Designing a minibinder for a Microvirga single-stranded DNA-binding protein

The target is a single-stranded DNA-binding protein from Microvirga, or possibly one domain of it.

Target sequence: MAPQHTFVISGTLNEQTSQNSVSLMGTIVLEGVTFEVRTQQKVARDRKRYQAVSGRSAAGEVLKGAIFTFVLTDADKTAKRPCFKGKLNRGSKVYHIAGWYNSTPDGEVIRVGENKRKATPASDERACPPTAQMGA

Starting binder, 90 residues: QEEPLSDEEYFERMMEGMTKFNQRYYEKLQQAFKQNGFSDERFERIYEELYDELMDFFANELPGKEEFIKEFLEGNGVDMSFFDFAEVEQ

Co-folded model of the target and the binder:
Amino acid sequence: MAPQHTFVISGTLNEQTSQNSVSLMGTIVLEGVTFEVRTQQKVARDRKRYQAVSGRSAAGEVLKGAIFTFVLTDADKTAKRPCFKGKLNRGSKVYHIAGWYNSTPDGEVIRVGENKRKATPASDERACPPTAQMGA
Amino acid sequence: QEEPLSDEEYFERMMEGMTKFNQRYYEKLQQAFKQNGFSDERFERIYEELYDELMDFFANELPGKEEFIKEFLEGNGVDMSFFDFAEVEQ
């Protein structure tokens, strides 16, 4: 048996607006384990804002982390730039994630995938359609 | 250093502290909880609260103030007398 050591990261999040703040809800799948997740906006030092991530699997395993959201222009969306980047802690394991807006028949969602930070010829994170990364 | 950081740079520094904490201490804490007779379910609930407290701390303070972690865990009934965070810095 030859296991692959790449992280399989997928998920789908929906934005929700409540009490003048935006939060995300949905699922994130990490190495085949599904976590039900939600975020809460937090305000840190110097009015820095982030989304605190909390999740649980069916077995009760805790997922924690944070994401930093970006306000995207229409040009950014056309270039497929991520709408968030972040990190998740599943125990001692760290997952580097990003999110992308994606249109579905039922509306716009955010697909979650691995945040790959490879050096490439200009615009890799903008020019490559990241469907496998967002959908996986 | 009090130079202004971009929001993204500030976020990355905050998360670096949490990432290093989890990589170094998560399993040690889990083991300490088992030695103190706590169930895995109880450990996960306390860890969840600890994570949120540490995020608030790192978001507003410098990383590496380990005495806060010790005090929080001892307040939750974990005997940390054998747990020397400085020894884990090797």
């Amino acid at each position: 048996m030859a296991p692959q050591h790449t992280f399989v990261i997928s998920g789908t999040l929906n934005e929700q607006t409540s009490q003048n703040s935006v939060s995300l809800m949905g699922t994130i799948v990490l190495e085949g384990v599904t976590f039900e997740v939600r975020t809460q906006q937090k305000v840190a030092r110097d009015r820095k804002r982030y989304q605190a991530v909390s999740g649980r699997s069916a077995a009760g395993e805790v997922l924690k982390g944070a994401i930093f959201t970006f306000v995207l222009t229409d040009a950014d969306k056309t270039a497929k730039r991520p709408c968030f980047k972040g990190k998740l802690n599943r125990g001692s394991k760290v997952y580097h994630i990003a999110g992308w807006y994606n249109s579905t028949p039922d509306g716009e969602v955010i697909r979650v995938g691995e945040n790959k930070r490879k050096a490439t010829p200009a615009s890799d994170e903008r020019a490559c359609p990241p469907t496998a990364q967002m959908g996986a | 250093q009090e130079e202004p950081l971009s929001d993204e740079e500030y976020f990355e520094r905050m998360m670096e502290g949490m990432t290093k904490f989890n990589q170094r201490y998560y399993e040690k804490l889990q083991q300490a909880f088992k030695q103190n007779g706590f169930s895995d379910e109880r450990f996960e609930r306390i860890y969840e609260e600890l994570y949120d407290e540490l995020m608030d701390f790192f978001a507003n303070e410098l990383p590496g103030k380990e005495e806060f972690i010790k005090e929080f865990l001892e307040g939750n009934g974990v005997d940390m007398s054998f747990f020397d965070f400085a020894e884990v810095e090797q």

The site lies mostly on the target's strands. It combines positive side chains (K42, R45, K48, R56, K64, K85, K87), aromatic rings (Y50, F68, F70) and a loop containing G91 and S92. The binder meets it mainly with helices 1 and 2.

All structures and outcomes here come from computation and have not been verified by experiment. Each mutant is built on, and compared with, the parent sequence, meaning the best design so far.

Mutant 1. Is Y51L with A59L predicted to strengthen or weaken binding? Result: Predicted to weaken it greatly. In the parent's helix 2, Y51 lies against target K64, G65 and N89 and hydrogen-bonds to N89, while A59 touches target Y50. The mutant cannot be placed reliably. Leucine lacks tyrosine's hydroxyl and is bulkier than alanine, so either replacement could be responsible.

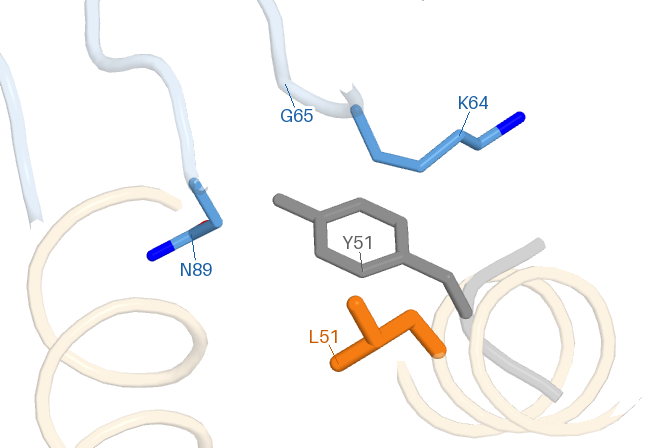
Y51L overlaid on the parent's pose near target K64, G65 and N89, with the old side chain gray, the new one orange and target residues blue. Here and below, any dashes link polar atoms that lie close in one sampled model; only those that persist from model to model count as bonds in the text.

Mutant 2. What is the predicted verdict on Y10A, E12R and N22Q? Result: Unfavorable, with much weaker binding expected. In helix 1, Y10 rests on target A44, R45 and K48, E12 forms a salt bridge with target K87, and N22 touches target N89. No dependable pose emerges. Putting a positive arginine beside a lysine is one plausible cause.

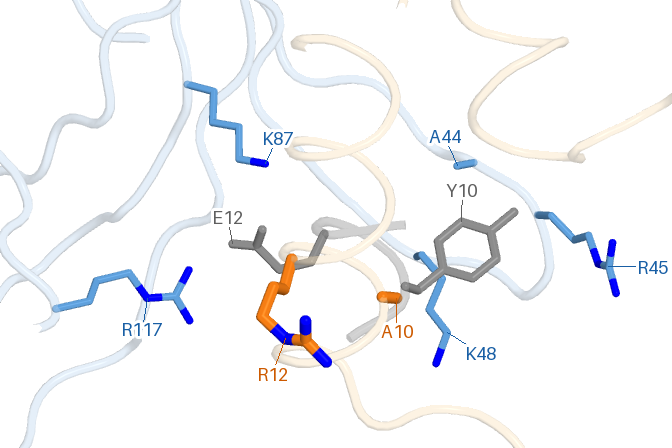
Y10A and E12R overlaid on the parent's pose near target A44, R45, K48 and K87.

Mutant 3. Is predicted binding diminished by N22S with Q35R? Result: Yes, sharply. Binder N22 touches target N89, whereas Q35, also in helix 1, has no lasting contact. The mutant's placement is uncertain, and these sparse contacts do not explain why.

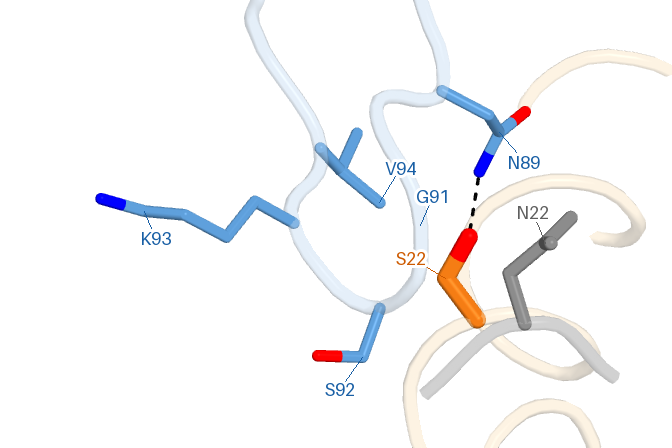
N22S near target N89, G91 and S92.

Mutant 4. After E16D and M55Q, does predicted binding go down? Result: No, it goes up, and this becomes the parent sequence. In helix 1, E16 only grazes target K87, but the shorter D16 forms a salt bridge with it. In helix 2, Q55 keeps methionine's contact with target Y50, and its amide adds a hydrogen bond to the backbone of target G65. Binder M15 also reaches that glycine, while L5 loses its backbone bond to target K48. Either new polar link may account for the gain.

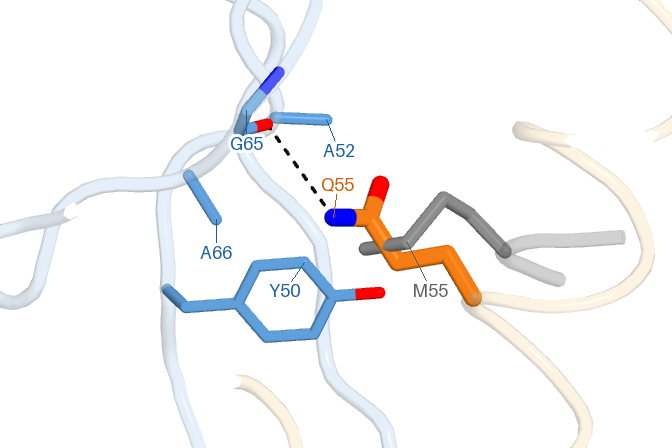
M55Q near target Y50, G65 and A66.

Mutant 5. Should Y51E with Q55Y be prioritized when choosing binders to make? Result: No; predicted binding falls steeply. The pair removes the ring that lies on target K64 and G65 and the amide that bonds to that glycine's backbone. No credible pose remains. Both mutants lacking binder Y51 fare badly, which suggests that it matters, although neither changes it alone.

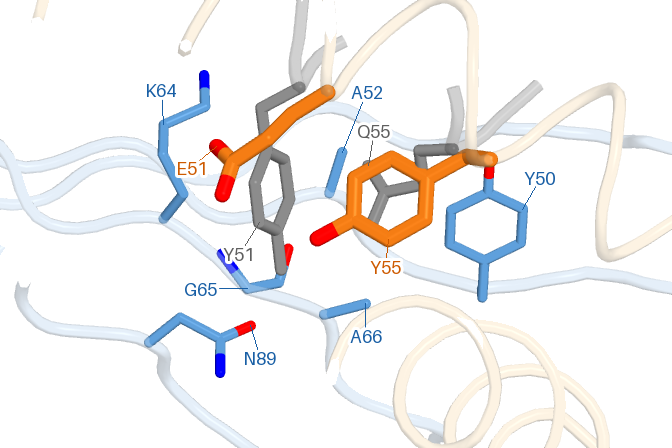
Q55Y and Y51E overlaid on the parent's pose near target Y50, K64, G65 and N89.

Mutant 6. Would Y26R with D52E make a stronger or weaker candidate? Result: Much weaker, the prediction says. R26 in helix 1 touches target G91 as tyrosine does. E52 in helix 2 keeps the salt bridge to target K64 and adds a hydrogen bond to target S54. The only loss is binder E8's contact with target F68, so the contacts hardly explain so large a drop.

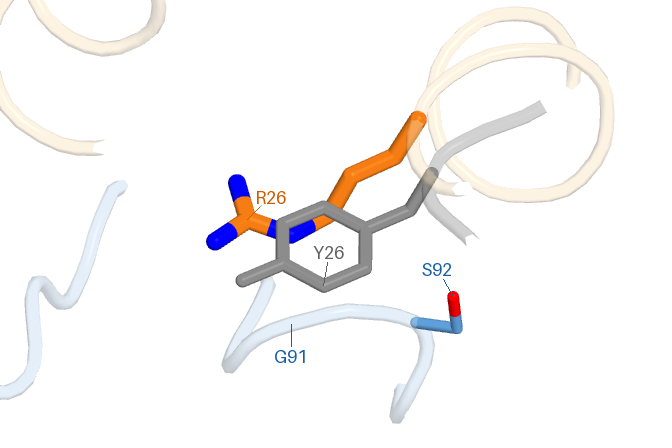
Y26R near target G91 and S92.

Mutant 7. Is D7Y with E12Q expected to strengthen or weaken binding? Result: Expected to weaken it. Y7 in helix 1 lies against target K48 and F68, just as aspartate does. E12, which pairs with target K85 in this parent, becomes a neutral glutamine that only brushes target K87. Binder F11 also loses contact with target Y50. The missing charge pair is a likely contributor.

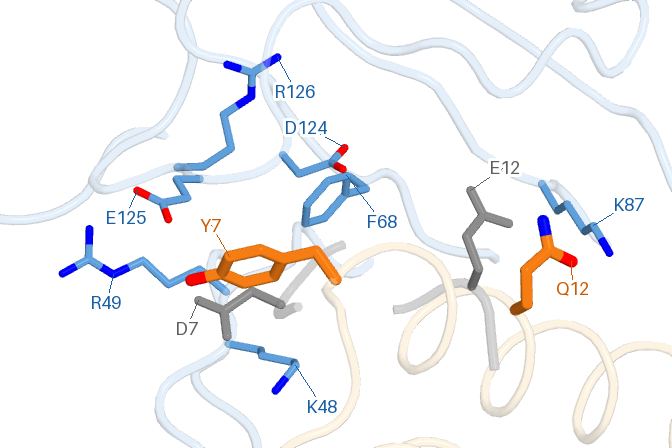
D7Y and E12Q near target K48, F68 and K87.

Mutant 8. What is the computed verdict on E12R with N60Q? Result: Unfavorable, with far weaker predicted binding. R12 gives up the salt bridge to target K85 and finds no stable partner. In helix 2, Q60 trades contact with target A44 for packing and a backbone hydrogen bond at target R45. Binder Q55 loses its bond to target G65. All three mutants that remove E12 do worse, consistent with the nearby lysines favoring an acid.

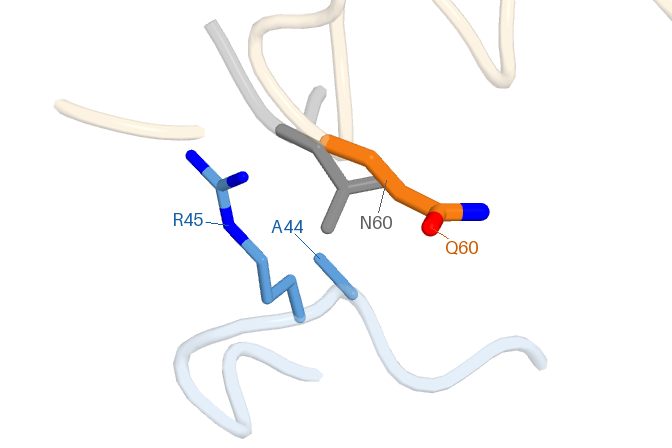
N60Q near target A44 and R45.

Mutant 9. Is modelled binding diminished by Q55D with D56E? Result: Yes, it is. D55 gains a salt bridge to target K42 and a hydrogen bond to target Y50, but loses the bond to target G65. Where D56 scarcely reaches the target, E56 pairs with target R45 and bonds to its backbone, though close to the negative target D46. Binder D52 gains a backbone bond to target K42, and A59 leaves target Y50. The losses and the repulsion may outweigh the new links.

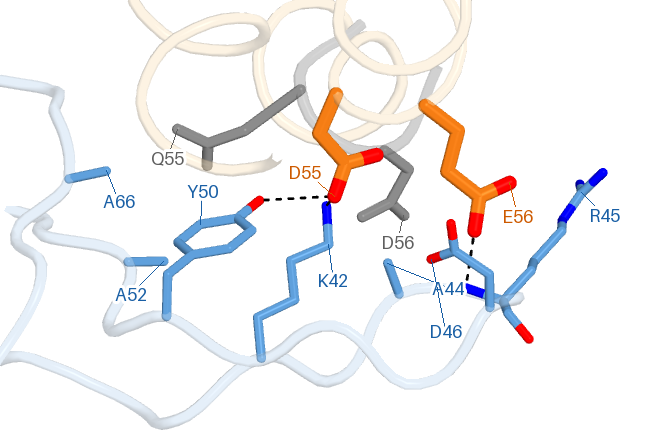
Q55D and D56E near target K42, R45, D46 and Y50.

Mutant 10. With E8D and D52F, does predicted binding go down? Result: Yes, a long way. Binder E8 in helix 1 lies on target F68 and F70 and pairs with target K85, while D52 pairs with target K64. The mutant has no trustworthy pose. Aspartate may be too short at position 8, and phenylalanine cannot form a salt bridge.

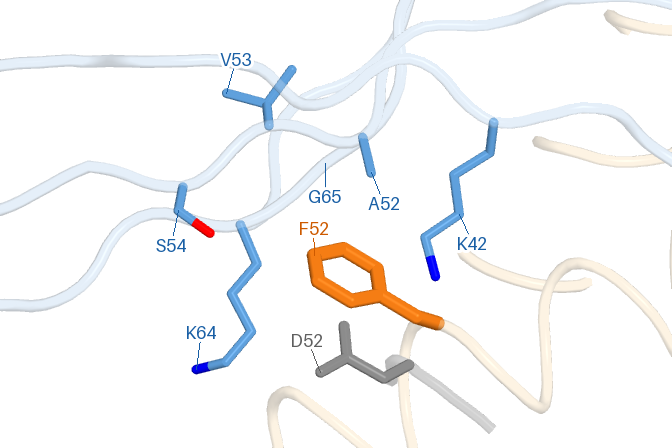
D52F near target K42, S54 and K64.

Mutant 11. Does the combination E8L, E48L and D56E deserve priority? Result: No; computed binding falls substantially. L8 still touches target F68 and F70, and L48 in helix 2 still touches target V62 and K64. However, their salt bridges to target K85, R56 and K64 disappear. E56 gains one with target K42, apparently too little to compensate.

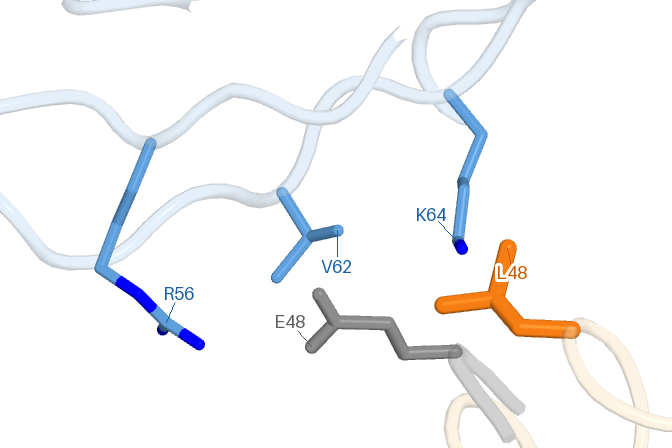
E48L near target R56, V62 and K64.

Mutant 12. Would N22S with D56E be a stronger or weaker candidate? Result: Stronger in the prediction, and it becomes the parent sequence. S22 preserves the contact with target N89. E56, one carbon longer than aspartate, goes from skimming target Y50 to pairing with target K42. That bridge is a plausible source of the gain, though it is not tested alone. Both replacements appear in earlier, poorer mutants, so a combination's outcome need not apply to each part.

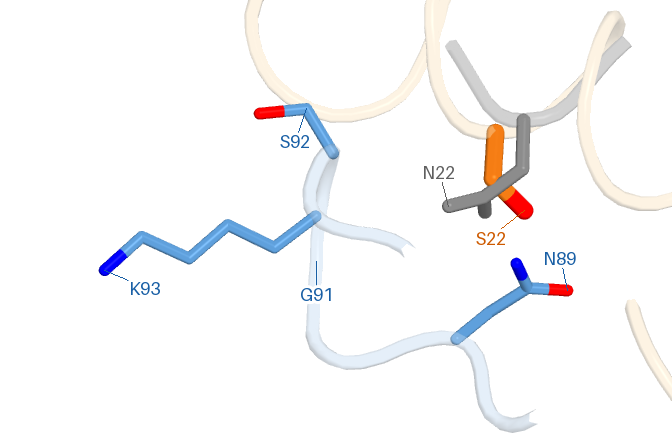
N22S near target N89, G91 and S92.

Mutant 13. Are E8R, E27A and E61L predicted to strengthen or weaken binding? Result: Predicted to weaken it severely. In the parent, E8 pairs with target K85, E27 in helix 1 hydrogen-bonds to target S92, and the binder's loop residue E61 grazes target R45. The mutant's position is unresolved. Removing three acids and adding an arginine probably suits this positive surface poorly.

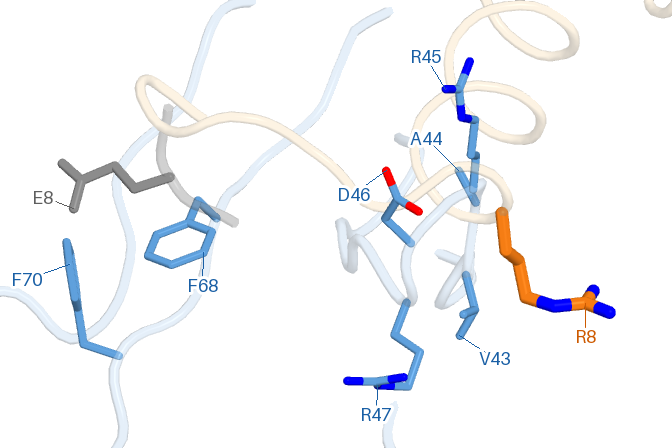
E8R overlaid on the parent's pose near target R45, F68 and F70.

Mutant 14. What is the predicted verdict on Q23R with E48L? Result: Unfavorable, with weaker binding expected. Position 23 in helix 1 makes only glancing contact with target S92 and V94, before and after. L48 again keeps its packing but forfeits the bridges to target R56 and K64, and binder T19 loses a hydrogen bond to target N89. Position 48 seems to need charge as well as shape.

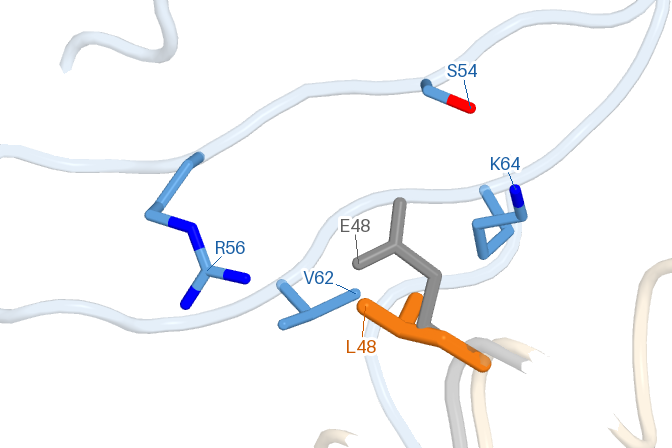
E48L near target R56, V62 and K64.

Mutant 15. Is predicted binding diminished by Y10S, M14F and E44L? Result: Yes, greatly. In the parent, Y10 touches target K48, M14 in helix 1 rests on target Y50, and E44 in helix 2 hydrogen-bonds to the backbone of target V62. No convincing pose is found. Leucine's side chain cannot make that bond, and a rigid phenylalanine may fit less well than methionine.

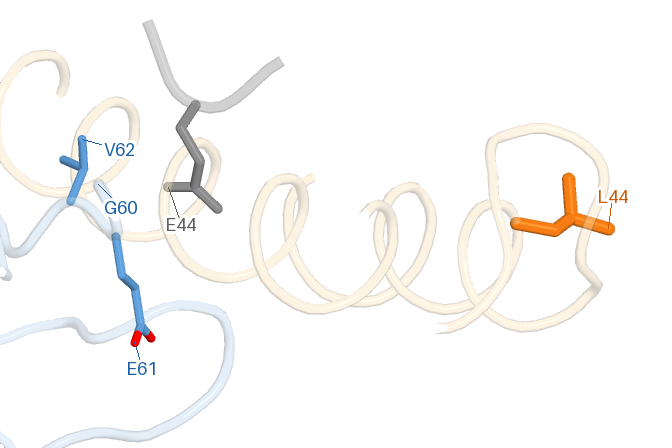
E44L overlaid on the parent's pose near target G60, E61 and V62.

Mutant 16. After Y10S, E27P and E66Q, does modelled binding go down? Result: No, it rises, and this becomes the parent sequence. The small S10 keeps the contact with target K48 and adds a hydrogen bond to it. P27 gives up glutamate's bond to target S92, and position 66 in helix 3 has no persistent contact either way. The serine's bond may help, but the three share the credit. Y10S alone now looks an unlikely explanation for mutant 15.

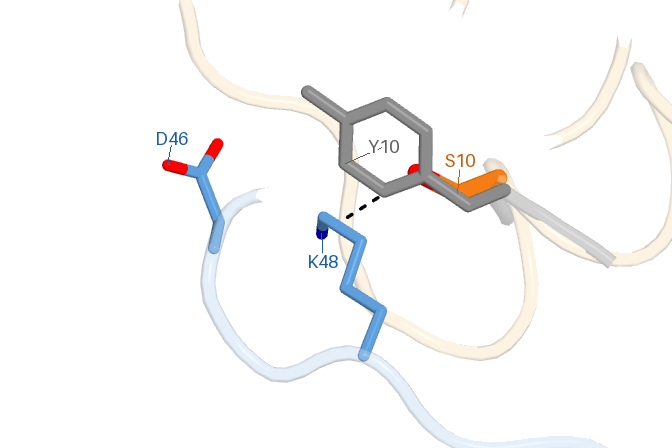
Y10S near target D46 and K48.

Mutant 17. Should T19S with L62E be prioritized? Result: There is no particular reason to; predicted binding is about unchanged, and the parent stays. S19 in helix 1 keeps threonine's bond to target N89 and contact with target V94, which binder Q23 now touches too. In the binder's loop, E62 gains a salt bridge to target R45 as its neighbor E61 loses one. Binder N60 shifts from target A44 to R45, and E12 loses its bridge to target K87. Gains and losses appear to cancel.

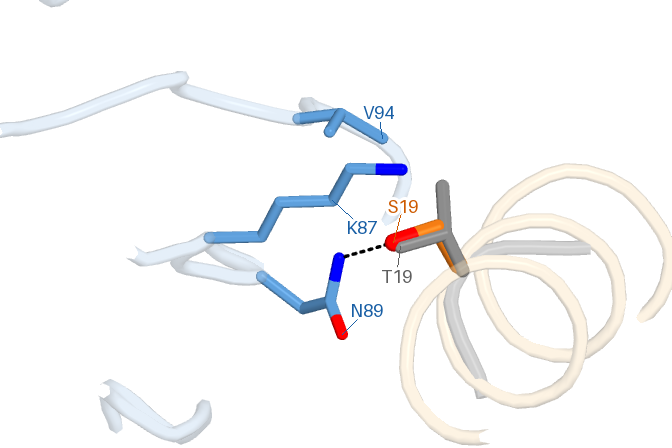
T19S near target K87, N89 and V94.

Mutant 18. Would T19S with V88A be a stronger or weaker candidate? Result: Weaker, by prediction. S19 still touches target V94, as binder Q23 now does, but here it loses the hydrogen bond to target N89. Binder loop position 88 has no regular contact before or after. Since serine keeps that bond in mutant 17, the decline cannot be assigned to T19S alone.

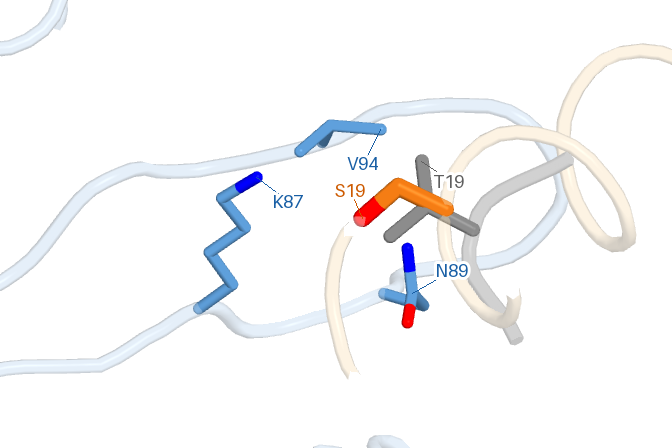
T19S beside target K87, N89 and V94.

The best design is mutant 16, which carries Y10S, E16D, N22S, E27P, M55Q, D56E and E66Q. It is predicted to bind far better than the starting binder, with a confidently modelled interface.

Final sequence: QEEPLSDEESFERMMDGMTKFSQRYYPKLQQAFKQNGFSDERFERIYEELYDELQEFFANELPGKQEFIKEFLEGNGVDMSFFDFAEVEQ

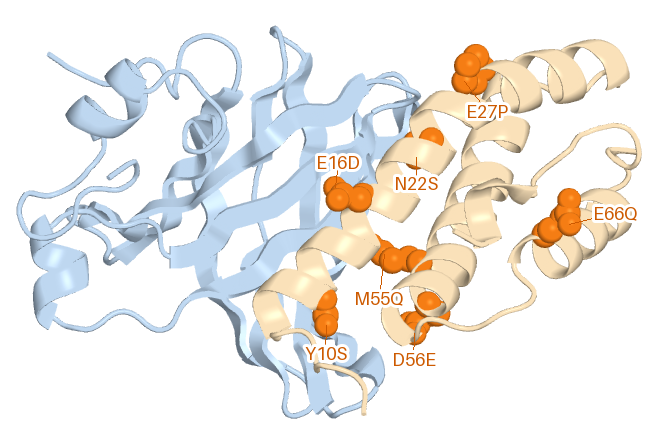
The final complex, with the target pale blue, the binder pale orange and side chains that differ from the start as orange spheres.

The predictions favor a binder that surrounds a nonpolar center with acids. In that center, binder F11 spans target Y50, A66, I67, F68 and G86, flanked by binder M14 and M15; F11 and M15 are never varied, so their importance is inferred from contacts. Around them, binder D7 pairs with target K48, E8 with K85, E12 with K85 and K87, E48 with R56 and K64, D52 with K64, E56 with K42, and E61 with R45.

The favored design also has well-placed hydrogen-bonding groups: binder Y51 and T19 toward target N89, Q55 and E44 toward the backbone of target G65 and V62, and S10 toward target K48. Small side chains serve at binder positions 22 and 59.

The predictions argue against making binder positions 8, 12 or 48 neutral or positive, and against replacing Y51, Q55 or D52. Extra salt bridges are no guarantee when existing contacts are lost. Because every mutant combines replacements, these preferences for individual positions remain inferences.